# Tuning a nanobody against a response regulator

Target, an Actinomycetes response regulator or one domain of it: MTATPGRRLRIIIADDQASVRQGLELLLGALPDFDVVAAAADGRQAVDQVAEHHPDAILLDLHMPVMDGVEATRILTAEHPEVAIVVLTTYFDDASVLDALRGGARSYLTKDADRKDIAHALRAAADGLAVFDPRVHAALLSA

Starting nanobody (VHH): QVQLQESGGGLVQAGGSLRLSCAASGNSISRLIMGWYRQAPGKEREFVAAISSDGSTNYADSVKGRFTISRDNAKNTVYLQMNSLKPEDTAVYYCASLLGGYWGQGTQVTVSS

The site includes a largely hydrophobic helix, target S19 to A30, beside a charge-rich stretch running from target K111 to I118. Numbering is sequential along each chain and follows no antibody scheme. Nothing here is measured: all structures and binding outcomes are computed predictions.

## The binder's loops around target R115 and the helix

Does I33F/S52Y sacrifice binding strength? In the starting design, binder I33 in CDR1 rests against target L27, D114 and R115, while binder S52 in CDR2 grazes L27 and R115.

Prediction: Yes, strength is sacrificed, and the starting design remains the running best. F33 keeps only target L27, Y52 leans on target R115, and binder F47 loses its hydrogen bond to target Q22. Two added rings may crowd this area.

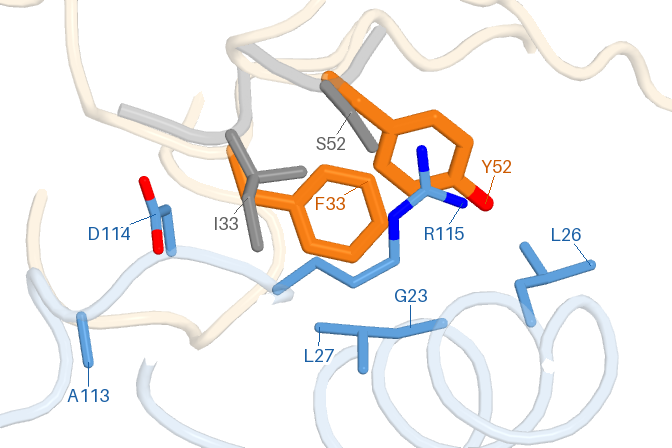
I33F/S52Y near target L27, D114 and R115, with old side chains gray, new ones orange and target residues blue. Throughout, dashed lines are the polar contacts of just the one model drawn; a bond that most other predictions lack is treated as absent in the text.

What does S56T/L98M/L99I do to affinity? Binder S56 hydrogen-bonds to target R115. In CDR3, L98 lies against target G23 and L27, and L99 against target L24, L88, K111 and I118.

Prediction: Affinity decreases, and the design is dropped. No reliable pose emerges, so contacts cannot explain why these conservative replacements fare worse.

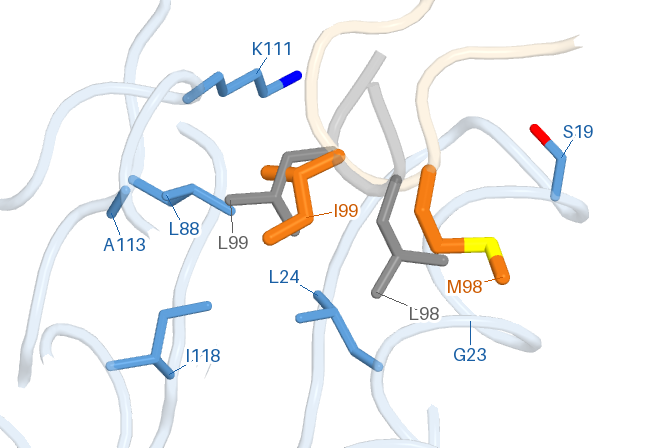
L98M/L99I near target G23, L24, K111 and I118.

How does D54L affect the thermodynamic favourability of binding? Binder D54 in CDR2 forms a salt bridge with target R115.

Prediction: It goes down sharply, so D54 stays. The variant's pose is uncertain, but leucine cannot pair with arginine's positive charge, which probably accounts for the loss.

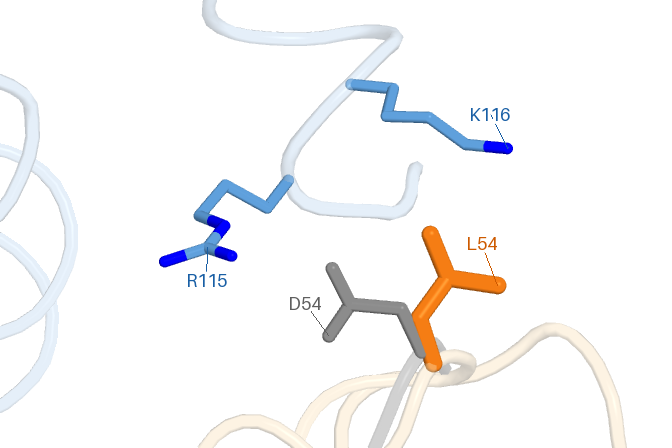
D54L laid onto the earlier design's pose, beside target R115 and K116.

Where does L32V/G101P stand relative to the running best? Binder L32 in CDR1 touches target D112, while G101 in CDR3 has no consistent partner.

Prediction: About level, and the running best is unchanged. Neither new residue makes a lasting contact. Binder L99 loses target I118, while binder Y37 and W103 gain interactions with target S19, so the changes may offset each other.

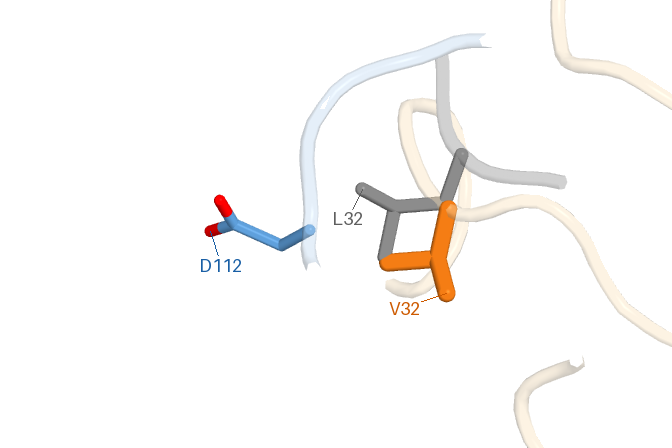
L32V beside target D112.

## CDR2 and the target's charged patch

Does S52N/D54H make this a better binder? Binder S52 only brushes target L27 and R115, whereas binder D54 pairs with the charge of R115.

Prediction: No, a much worse one, and it is discarded. There is no dependable pose to inspect. Losing the aspartate is a plausible cause, given D54L, though N52 may contribute.

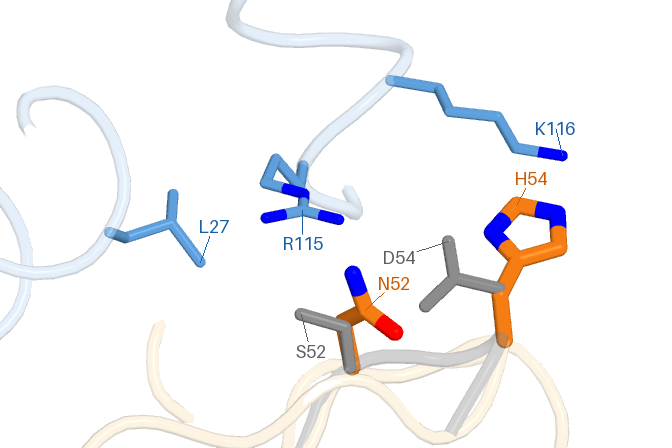
S52N/D54H laid onto the earlier design's pose, near target L27, R115 and K116.

Does S52D/S56I/N58Y cost binding strength? Binder S52 lightly touches target L27 and R115, S56 hydrogen-bonds to that arginine, and N58 skims target L26, L27 and A30.

Prediction: No, strength improves, and this design becomes the running best. D52 forms a salt bridge with target R115, which I56 hardly reaches. Y58 covers target L26, L27 and A30 and hydrogen-bonds to R115. The added charge pair and aromatic surface probably outweigh the lost serine bond, though their contributions cannot be separated.

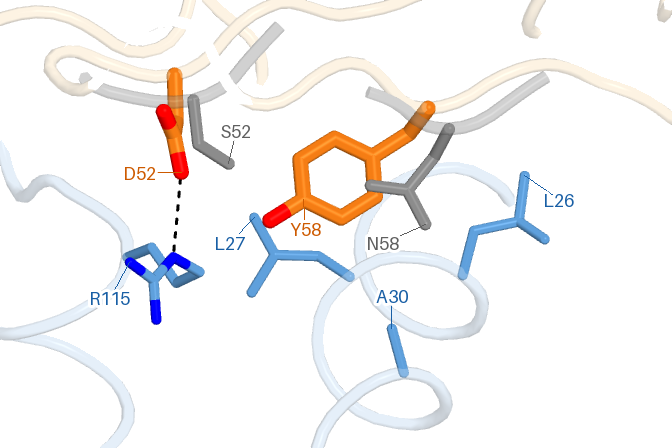
S52D/N58Y with target L26, L27, A30 and R115.

What is the effect of S53E on affinity? Binder S53 hydrogen-bonds to target D114.

Prediction: Affinity increases, and E53 is carried forward. It forms a salt bridge with target K116 and hydrogen-bonds to the backbone of target R115 and K116. These gains appear to outweigh both the nearby negative charge of target D114 and the loss of binder Y58's hydrogen bond to R115.

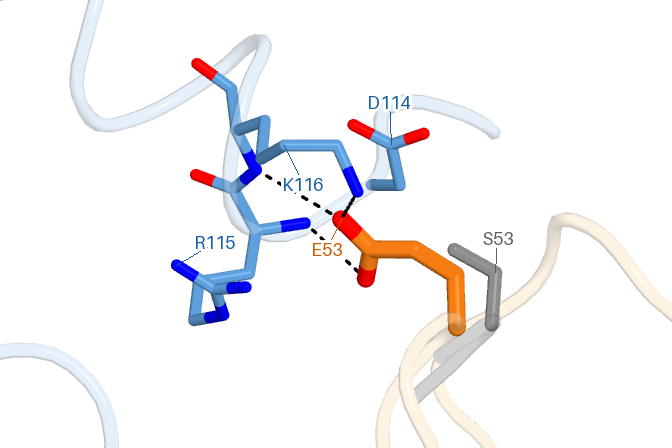
S53E beside target D114, R115 and K116.

## CDR2 and CDR3 along the helix and its neighbouring loop

How does L98G/L99V change the favourability of binding? Binder L98 starts out against target G23 and L27, and binder L99 currently nestles among target L24, K111 and I118.

Prediction: It drops steeply, and both leucines stay. G98 makes only glancing contacts. V99 keeps target L24 and K111, adding a backbone hydrogen bond to the latter, but loses I118. Binder L32 and Y102 also let go of target D112. The smaller residues probably bury too little hydrophobic surface.

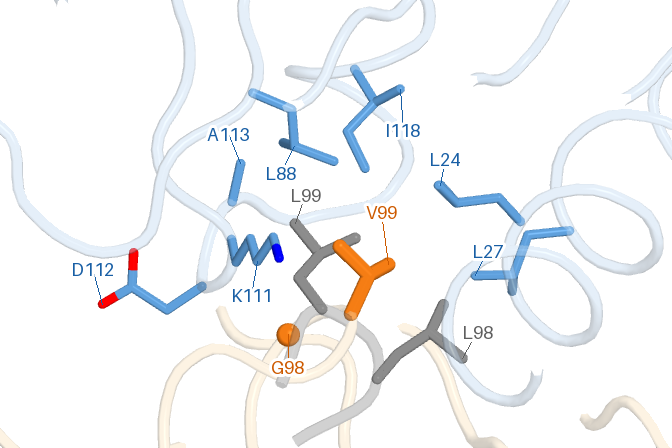
L98G/L99V near target L24, L27, K111, D112 and I118.

Is D52Y/Y59F ahead of, behind or level with the running best? Binder D52 has a salt bridge to target R115, and binder Y59 just reaches target L26.

Prediction: Far behind, so neither replacement is kept. Y52 touches target R115 without pairing with its charge, F59 finds no steady partner, and binder E53 loses its hold on R115. Both designs with Y52 fare worse, suggesting that a ring fits poorly here, though neither tests it alone.

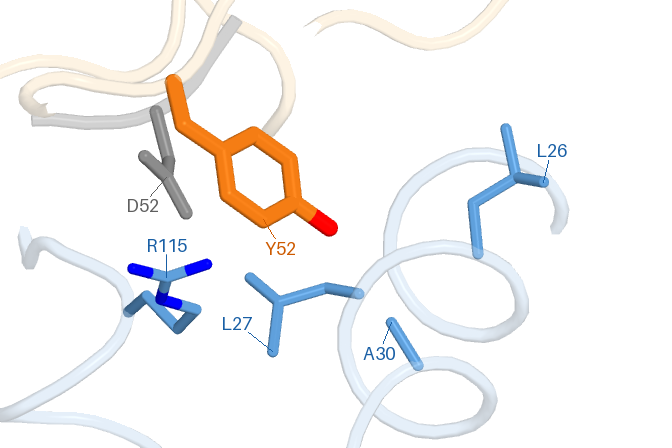
D52Y near target L26, L27, A30 and R115.

Does Y58L/G101F give a better binder? Binder Y58 spans target L26, L27 and A30, while binder G101 has no stable contact.

Prediction: No, a much worse one, and the running best stands. L58 keeps the two target leucines but misses A30, and F101 reaches target T90, Y91 and K111. Binder E53 loses contacts with target R115 and K116. The new CDR3 packing may fail to compensate for a loosened CDR2.

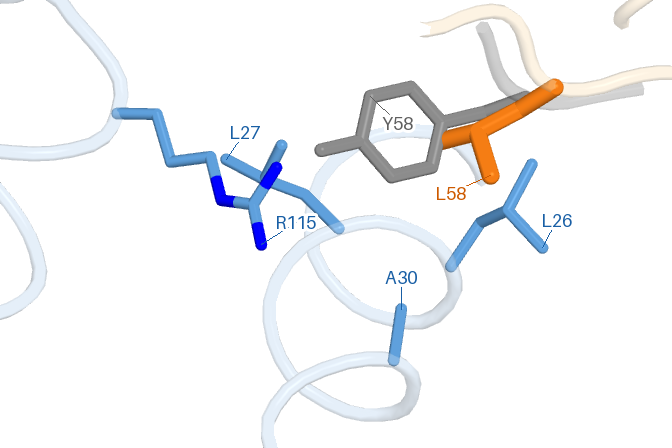
Y58L against target L26, L27, A30 and R115.

## The target's K111 and D112 loop and its surroundings

Does G100Q sacrifice binding strength? Binder G100 in CDR3 makes only faint contact with target V20.

Prediction: Yes, a great deal, and the design is set aside. Q100 hydrogen-bonds to the backbone of target K111, but binder L32 loses target D112 and binder F47 loses target Q22. In this setting, fitting the glutamine seems to disturb other contacts, despite gains at target S19.

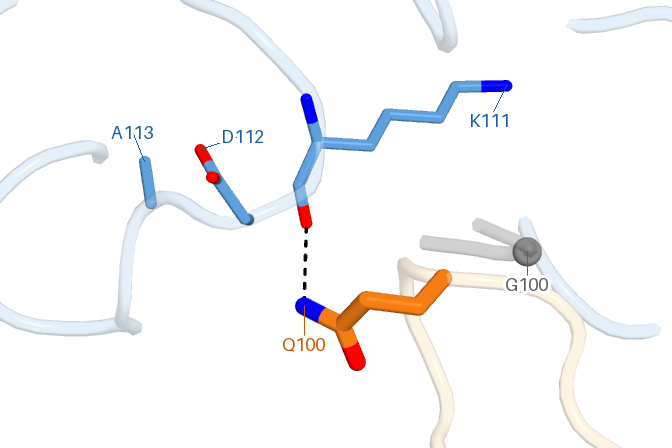
G100Q beside target K111, D112 and A113.

How does affinity respond to D54T/L99R? Binder D54 now forms salt bridges with target R115 and K116, and binder L99 sits against target L24, K111 and I118.

Prediction: Affinity decreases greatly, and both replacements are rejected. With no trustworthy pose, the reason is a chemical inference: threonine gives up the charge pairing, and arginine brings a positive charge into a largely hydrophobic spot beside a lysine.

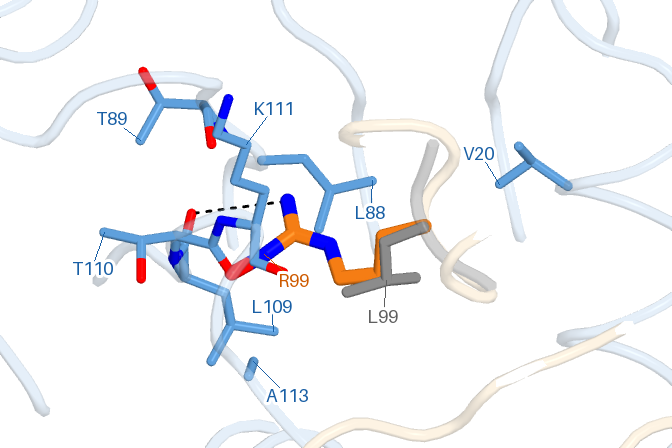
L99R near target V20, L88, L109 and K111.

What happens to the favourability of binding with L32R/G100Q? Binder L32 rests on target D112, and binder G100 grazes target V20.

Prediction: It goes up, making this the running best. R32 forms a salt bridge with target D112, and Q100 again bonds to the backbone of target K111. The pose shifts: binder I33 leaves target D114 and R115 for L26, and binder Y37 moves from target S19 to Q22. Since G100Q alone fares badly, L32R makes the difference, probably through charge pairing. Whether R32 benefits from Q100 is untested.

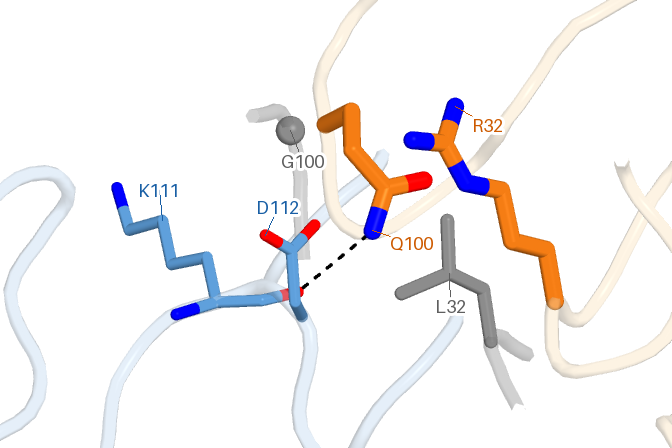
L32R/G100Q with target K111 and D112.

## The two ends of the target helix

Where does D52G/G101D place against the running best? Binder D52 touches target L27 and pairs with target R115, while binder G101 now skims target Q17 and S19.

Prediction: Ahead, and both replacements are carried forward. G52 scarcely touches target R115, but D101 hydrogen-bonds to target Q17 and S19. These bonds may more than repay the lost salt bridge, especially as binder D54 still engages R115. Neither replacement is tested alone.

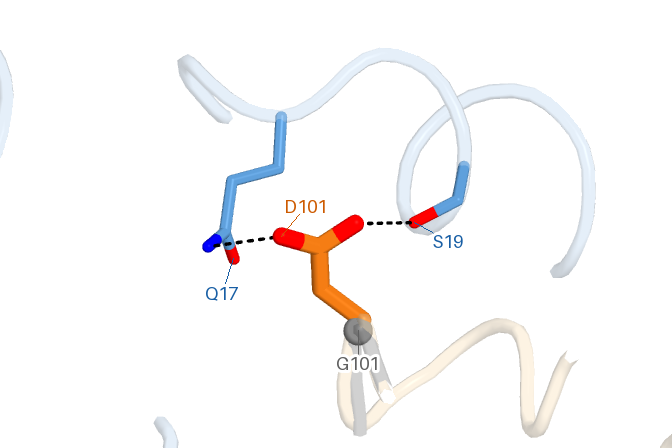
G101D beside target Q17 and S19.

Does I56Y/L99S improve the binder? Binder I56 lies on target A30, and binder L99, in the shifted pose, covers target V20, G23 and L24.

Prediction: No, it makes it much worse, and the design is dropped. No pose can be assigned with confidence. Small, polar serine probably leaves the hydrophobic helix poorly covered, although the bulk of Y56 could also matter.

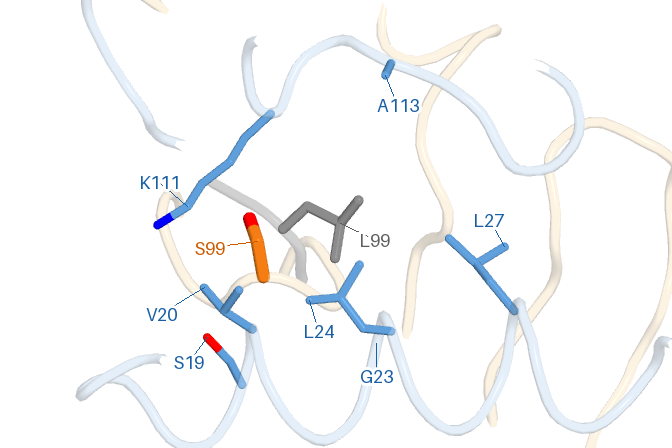
L99S laid onto the earlier design's pose, near target V20, G23 and L24.

## The interface as a whole

The best design overall carries L32R/S52G/S53E/S56I/N58Y/G100Q/G101D and is predicted to bind far better than the start, with a confidently modelled interface.

Final sequence: QVQLQESGGGLVQAGGSLRLSCAASGNSISRRIMGWYRQAPGKEREFVAAIGEDGITYYADSVKGRFTISRDNAKNTVYLQMNSLKPEDTAVYYCASLLQDYWGQGTQVTVSS

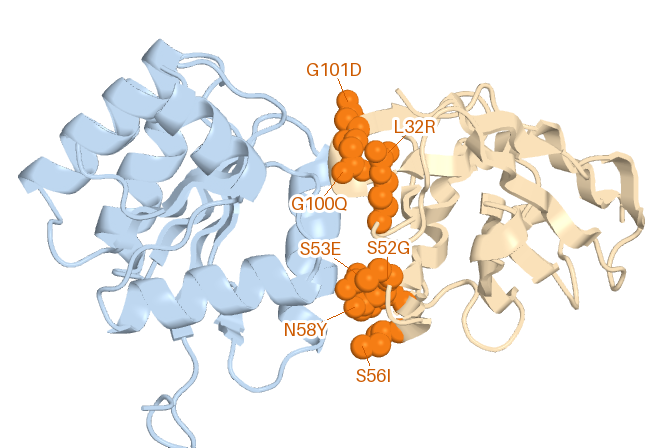
The final complex, with the target pale blue, the binder pale orange and side chains that differ from the start as orange spheres.

The predictions favor a hydrophobic centre flanked by matched charges. Binder I33, F47, I56, Y58, L98 and L99 cover the target helix with aliphatic and aromatic side chains. Acidic binder residues at 53 and 54 suit the region of target R115 and K116. Binder R32 pairs with target D112, and the unchanged binder R31 with target D114 and D117. Hydrogen bonds complete the rim, from binder D101 to target Q17 and S19 and from binder Y37 to target Q22.

The predictions argue against removing binder D54 or replacing the CDR3 leucines, although those leucines are never changed singly. They also suggest avoiding tyrosine at binder position 52, where aspartate and glycine both appear in improved designs, and using Q100 only alongside R32.